# Reading the interface of a thioesterase minibinder

The starting design is an 82-residue minibinder that lays its third strand alongside a strand of a Bacillales thioesterase.

Target sequence: MQVTTEIRVRVTDLDFLGHVNNAVYMQYLECGREEWYREAGINYNQQAERGISTVVVHAGINYRKEARQGERLSIKTKPLRRGKKSFSFYQEILNEHGEIVIDATATEVCFDLRNRISVTILAEIAVHFEGLEE

Starting binder sequence: GISIMLMKMNGLPSIAIIIHNDDGSIDVFFFWFDEDGNKLKLTEEDKKEAYEDLPEDDIEKYMKIFDKIFEENKELFEELAK

Co-folded model of the target and the binder:
């Protein structure tokens, strides 16, 4: 399942040189993953109340083009691969011209926050990674 | 080069270690803490799975960098966890 998330670059997203900084790009990518979870029917608040969360542990990011203030960006998020306790998304950020600004891989781990241990990927997540097992 | 960022995501504090590679790409490693300021640790099996495509020596190096930052700024991280 691929999910598209629309955002707009705000002036507060820019550094003093007029560029979107790394932290903001990571936040855009996070928004895309949050929307993916929502579209998958995964109740993020209920999982947090049970003390189970997914946490990102690594992202590999390639910058292809710069984004400008006021530009609308489209974030595409789709399952890439999974293991037993971790899984990865492939993400792209496209500008208004359909050009890739960023492509990225994000790897997340399922954690039991109460016991501070990793756990097997929740079944409601795993169903979206069918055929992507490693 | 290496950059370091402290952030709070989903109500939990984290340290992002940002690796600026020679080809212009970036690798970002996130280290998380619970509400009490304790580190969320990956087992060796978890690291092998989650970091499968990454050089093992690099992962060990970045974890040492994280450990040093955590110890040098322990009070700050405890305050961020509140």
């Amino acid at each position: 399942m691929q999910v598209t998330t629309e955002i707009r670059v705000r002036v507060t997203d820019l550094d003093f040189l007029g560029h979107v900084n790394n932290a903001v790009y990571m936040q855009y990518l996070e928004c895309g993953r949050e929307e993916w979870y929502r579209e998958a029917g995964i109740n993020y608040n209920q999982q947090a109340e049970r003390g189970i969360s997914t946490v990102v542990v690594h992202a590999g990011i390639n910058y292809r083009k710069e984004a400008r203030q006021g530009e609308r960006l489209s974030i595409k998020t789709k399952p890439l691969r999974r293991g037993k306790k971790s899984f990865s998304f492939y993400q792209e950020i496209l500008n208004e011209h359909g050009e890739i600004v960023i492509d990225a891989t994000a790897t997340e781990v399922c954690f039991d926050l109460r016991n501070r241990i990793s756990v097997t990927i929740l079944a409601e997540i795993a169903v979206h990674f069918e055929g992507l097992e490693e | 080069g290496i950059s370091i960022m402290l952030m709070k995501m989903n109500g939990l504090p984290s340290i992002a270690i940002i690796i600026h590679n020679d080809d212009g790409s970036i690798d970002v490693f996130f280290f998380w803490f619970d509400e009490d300021g304790n580190k969320l640790k990956l087992t060796e099996e978890d690291k092998k799975e989650a970091y499968e495509d990454l050089p093992e020596d690099d992962i060990e190096k970045y974890m040492k960098i994280f450990d040093k930052i955590f110890e040098e700024n322990k009070e700050l991280f405890e305050e961020l966890a509140k």

The backbones of binder I26, V28 and F30 hydrogen-bond to target I61, A59 and V57. Binder M5 and M9 rest against a target helix, while the binder's first helix meets the target's G83–S86 turn. All structures and binding changes here are computed, not measured in a lab. Each mutant is made from the running best, initially this design, and compared with it. Mutations always refer to the binder.

## Mutant 1: I26T/K39Y

Binder I26 contacts target N22 and Y63, and K39 grazes target R116. True or false: this mutant is predicted to bind less tightly?

False; predicted binding is roughly equal, so the running best stays. T26 loses target N22 but keeps the backbone pairing and hydrogen-bonds to target Y63, perhaps offsetting its smaller hydrophobic surface. Y39 finds no lasting partner.

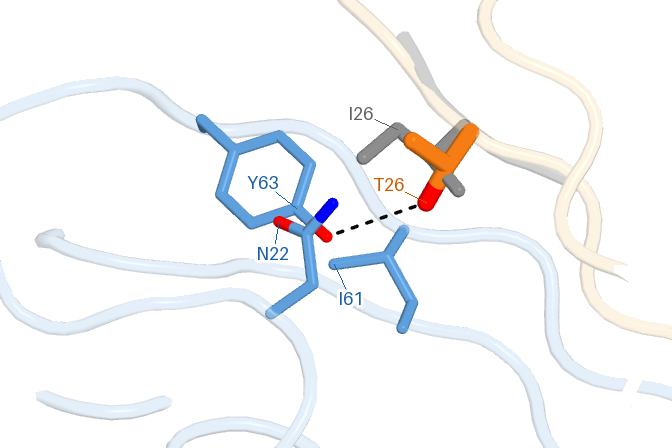
Binder I26T near target N22, I61 and Y63, with the old side chain gray, the new one orange and target residues blue. The close-ups each come from a single predicted structure, whose polar contacts are dashed; the text counts only contacts that most of the models share.

## Mutant 2: K39Y/L54H

Binder K39 lies at the fringe by target R116, and L54 leans on target H58. Is the mutant expected to attach better?

No, about as before, and it is set aside. H54 adds a hydrogen bond to target H58, while Y39 again makes no stable contact. An extra hydrogen bond need not pay, since polar groups give up water to form it.

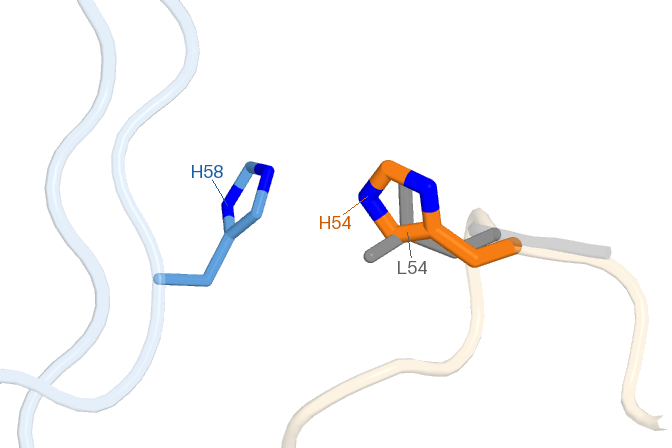
Binder L54H beside target H58.

## Mutant 3: D27E/L42I

Binder D27 hydrogen-bonds to target H58, and L42 touches target V109. Is this pair predicted to enhance affinity, reduce it or be neutral?

It reduces predicted affinity and is dropped. The longer E27 loses the hydrogen bond here, only brushing target H58 and A59, and I42 trades target V109 for F111. Either change could be responsible.

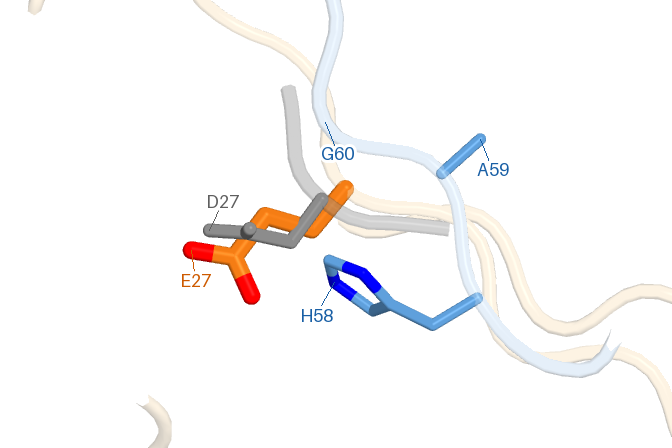
Binder D27E with target H58, A59 and G60.

## Mutant 4: L40W/E49Q

Binder L40 rests on target F111. Binder E49 hydrogen-bonds to the backbone of target K84, K85 and S86 and to the S86 side chain. True or false: modelled binding weakens?

True, and the pair is discarded. W40 adds contact with target V55, but Q49 loses the bonds to target S86. A neutral amide may suit this turn less than a carboxylate, though the bulky tryptophan could also contribute.

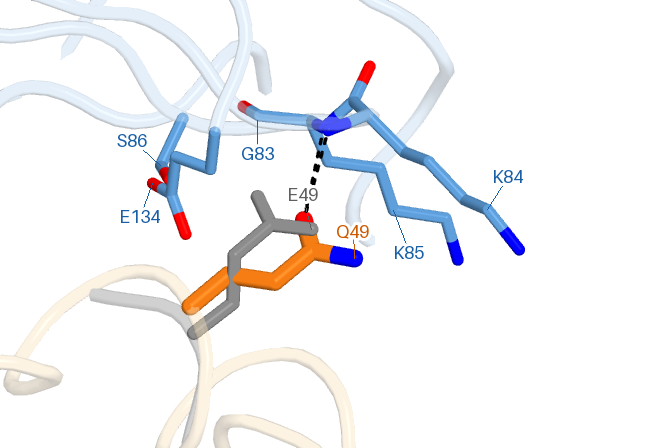
Binder E49Q with target G83, K84, K85, S86 and E134.

## Mutant 5: I26V/K41P

Binder I26 sits against target N22 and Y63, while K41 skims target F111. Does the model have this mutant attaching better?

No, much the same, so nothing carries forward. V26 gives up target N22 but retains Y63 and the strand pairing, and P41 settles against target F111 and R116. As with threonine, a smaller branched residue seems tolerated at 26.

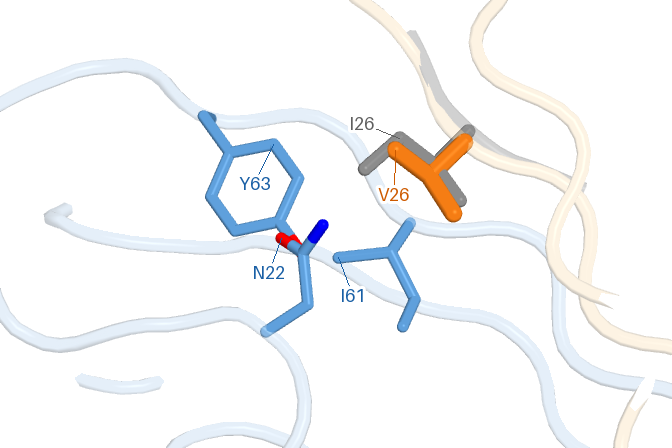
Binder I26V near target N22, I61 and Y63.

## Mutant 6: L12M/K39W

Binder L12 touches target L113, and K39 only just reaches target R116. Would you class the predicted effect as enhancing, reducing or neutral?

Neutral, leaving the running best unchanged. M12, similarly hydrophobic, keeps the contact with target L113. W39 engages nothing consistently, suggesting that an aromatic ring has little to grip there.

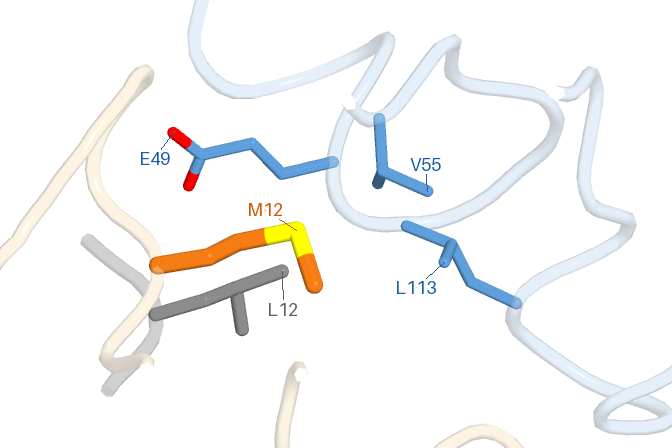
Binder L12M with the target's E49, V55 and L113.

## Mutant 7: W32L/D46S

Binder W32 contacts target V55 and hydrogen-bonds to the target V56 backbone. Binder D46 forms a salt bridge with target K85 and a hydrogen bond with S118. True or false: predicted binding loosens?

False; it is roughly equal, and neither mutation is kept. L32 still touches target V55 and S46 still bonds to target S118, but the V56 bond and K85 bridge disappear. New contacts from binder M7 and N10 may compensate.

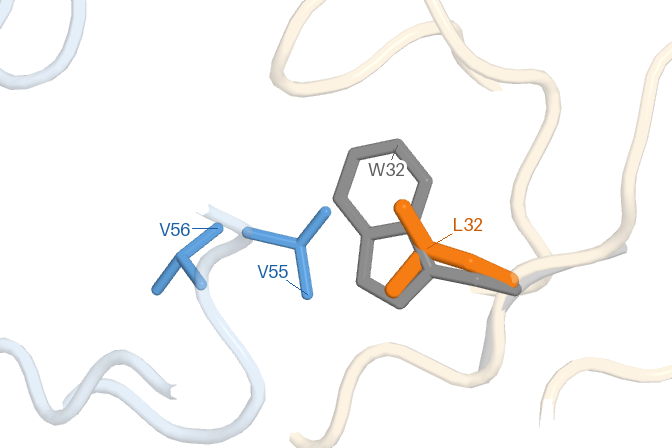
Binder W32L beside target V55 and V56.

## Mutant 8: E49Q/Y51F

Binder E49 grips the target's G83–S86 turn, and Y51 lies over target V57 and H58. Should we expect better attachment?

No, it is predicted to attach less well and is dropped. F51 preserves the tyrosine's contacts. Q49 keeps its bonds to the target backbone but loses the one to the S86 side chain. That loss recurs in both E49Q mutants, making it a plausible cause, though never an isolated one.

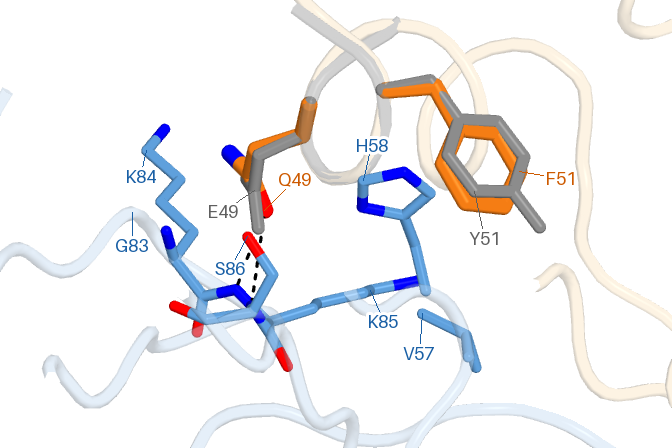
Binder E49Q/Y51F with target V57, H58, G83, K84, K85 and S86.

## Mutant 9: F30Y/E49D

Binder F30 covers target V56, V57 and H58, while E49 bonds into the target's G83–S86 turn. Does computed affinity rise, fall or hold?

It holds, and the running best stays. Y30 additionally reaches target M26. D49 preserves the glutamate's hydrogen bonds, including that to the target S86 side chain, suggesting that the carboxylate matters more than its reach.

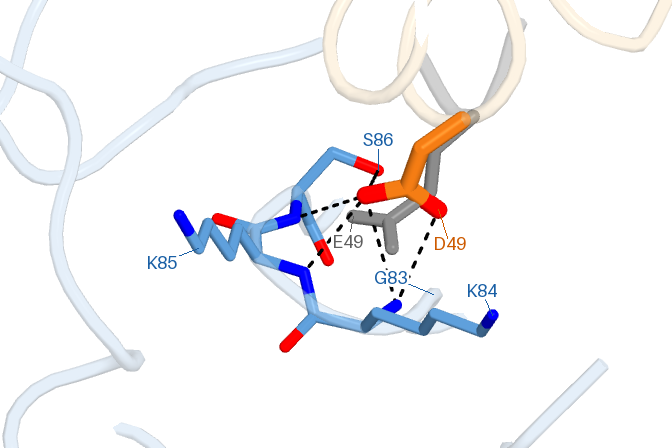
Binder E49D with target G83, K84, K85 and S86.

## Mutant 10: G24V/E52A

Binder G24 grazes target Y63, and E52 lies near the like-charged target E134. True or false: the mutant is expected to bind less tightly?

False; predicted binding is about level, so it is not adopted. V24 extends the backbone pairing to target Y63, and A52 removes the like charge without finding a partner. Both look helpful, so the contacts do not explain the lack of gain.

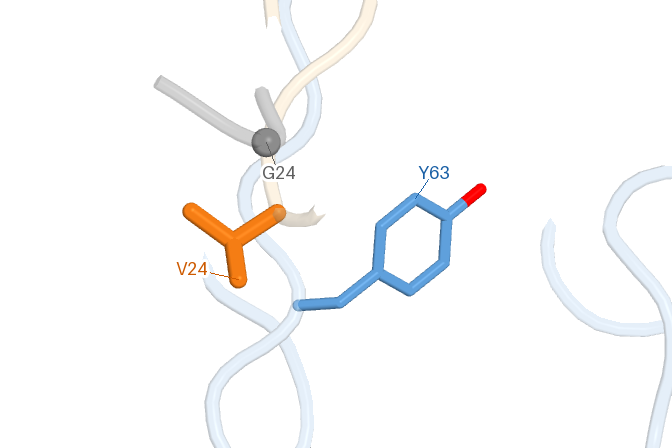
Binder G24V beside target Y63.

## Mutant 11: D27E/L54F

Binder D27 hydrogen-bonds to target H58, which L54 also touches. Is attachment predicted to improve?

No, it stays about the same, as does the running best. This time E27 keeps the hydrogen bond, and F54 also lies against target H58. Glutamate is evidently tolerable at 27, so the loss in mutant 3 may reflect L42I or that particular combination.

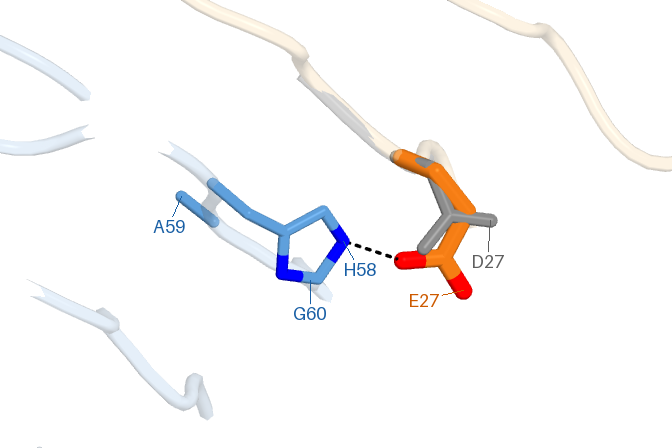
Binder D27E near target H58, A59 and G60.

## Mutant 12: N38I/A50K

Binder N38 brushes target R116, and the small A50 lightly meets target V57, S86, T107 and V109. Is the modelled effect on affinity favorable, unfavorable or neutral?

Strongly unfavorable, and the pair is discarded. I38 rests on target R116, and K50 presses against target V57, S86 and V109. Binder L42, Y51 and D53 lose their respective contacts with target V109, V57 and R81. A long, charged lysine may crowd this partly hydrophobic spot, although I38 could share the blame.

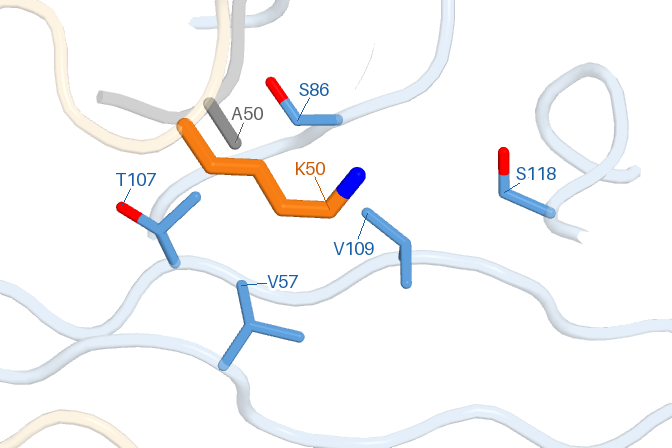
Binder A50K with target V57, S86, T107, V109 and S118.

## Mutant 13: L54H/L80F

Binder L54 leans on target H58, while L80, in the second helix, stays clear of the target. True or false: predicted binding weakens?

False; it is predicted to tighten, and this becomes the running best. H54 hydrogen-bonds to target H58, binder I26 gains contact with target I61, and F80 remains off the interface. Mutant 2 made both new contacts without benefit, so they cannot alone explain the gain. F80 might act through the binder's own fold.

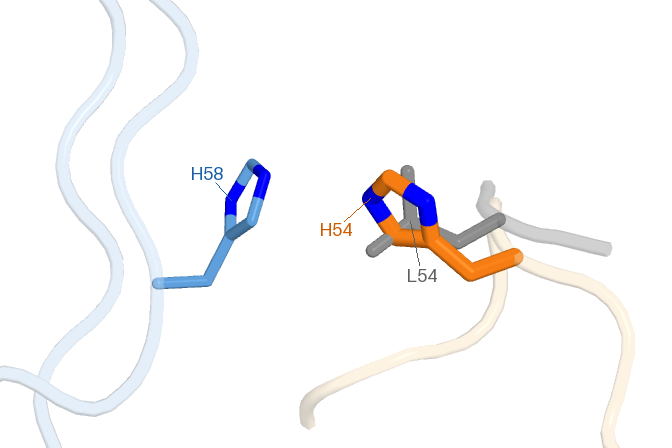
Binder L54H next to target H58.

## Mutant 14: F30L/E52P

In the running best, now carrying L54H/L80F, binder F30 covers target V56, V57 and H58, and E52 sits near target E134. Is the mutant expected to attach better?

Yes, predicted attachment improves, and both mutations carry forward. L30 keeps the phenylalanine's contacts, while P52 sheds the like charge and rests against target R81. Binder N10 gains hydrogen bonds to target T54 and E108, and binder L12 replaces W32 against target V55. Removing the charge brought no gain in mutant 10, so proline's rigidity or repacking around the smaller leucine may matter more.

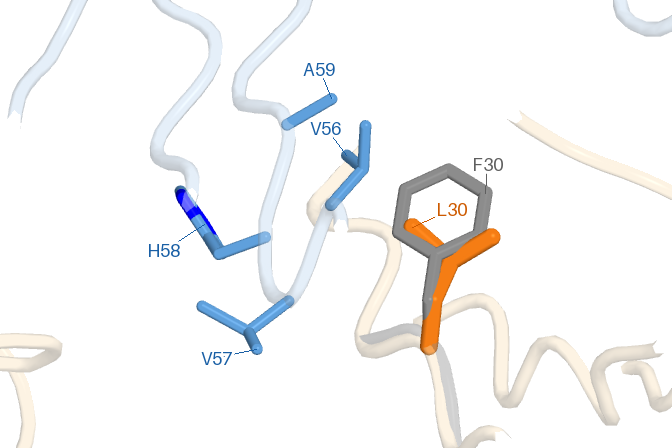
Binder F30L with target V56, V57, H58 and A59.

## Mutant 15: N38W/Y51I

Binder N38 now hydrogen-bonds to target R116, and Y51 lies over target V57 and H58. Is this pair predicted to enhance affinity, reduce it or be neutral?

It sharply reduces predicted affinity and is dropped. W38 contacts target F111 and R116 but loses the hydrogen bond. I51 retains the tyrosine's partners, yet binder L30 loses its packing against target V57 and W32 against target F111. Hydrophobic bulk at 38, the missing ring at 51 or both may disturb the fit.

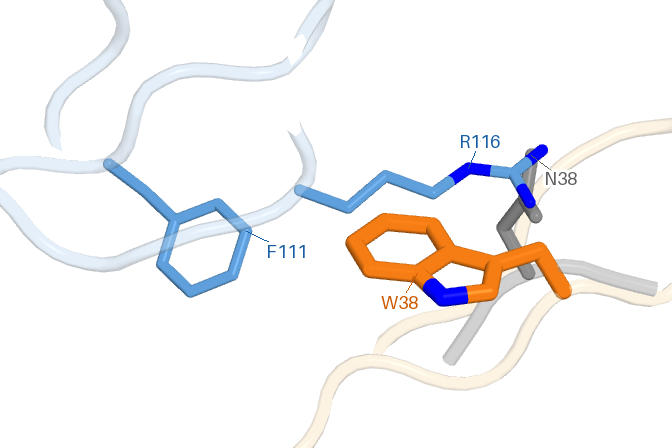
Binder N38W beside target F111 and R116.

## Mutant 16: I18K/F29L

Binder I18 grazes target M26, and F29 rests on target H58. True or false: the mutant is computed to bind less tightly?

True, by a wide margin, so the running best stays. L29 still touches target H58, but K18 has no stable partner. Binder S25 loses target N62, and binder I26 loses side-chain contact with target N22 and I61. A charge in the second strand or a smaller residue at 29 may unsettle the binder's sheet.

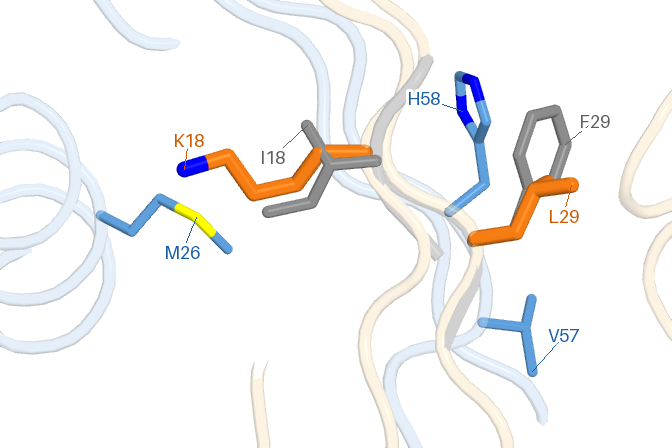
Binder I18K/F29L with target M26, V57 and H58.

## What this target wants

The best design is mutant 14, which carries F30L/E52P/L54H/L80F. It has a confidently modelled interface and is predicted to bind far better than the start.

Final binder sequence: GISIMLMKMNGLPSIAIIIHNDDGSIDVFLFWFDEDGNKLKLTEEDKKEAYPDHPEDDIEKYMKIFDKIFEENKELFEEFAK

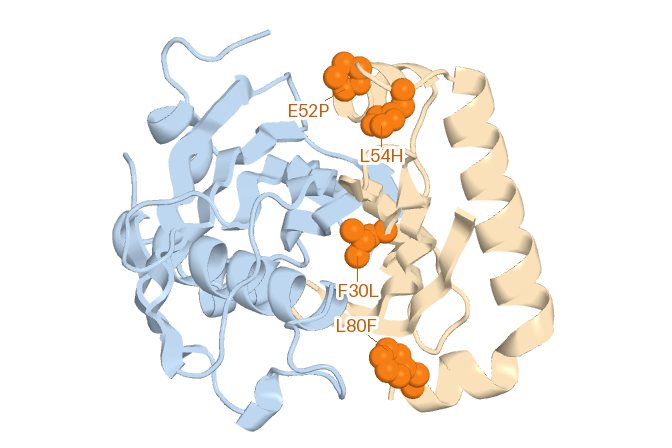
The final complex, with the target pale blue, the binder pale orange and side chains that differ from the start shown as orange spheres.

The predictions favor backbone pairing of binder positions 26, 28 and 30 with target I61, A59 and V57. Position 26 accepts isoleucine, valine or threonine, and 30 accepts an aromatic ring or leucine. Around target H58, the best design places hydrogen-bonding D27 and H54 beside aromatic F29 and Y51. The target's G83–S86 turn appears to prefer a carboxylate at binder position 49. Proline at 52 and the distant phenylalanine at 80 belong to the favored combination, though neither is tested alone.

The predictions disfavor mutants with glutamine at binder position 49, lysine at 18 or 50, large hydrophobic replacements for N38, or smaller side chains at 29 or 51. Because mutations come in pairs, each of these is a suspect rather than an established cause.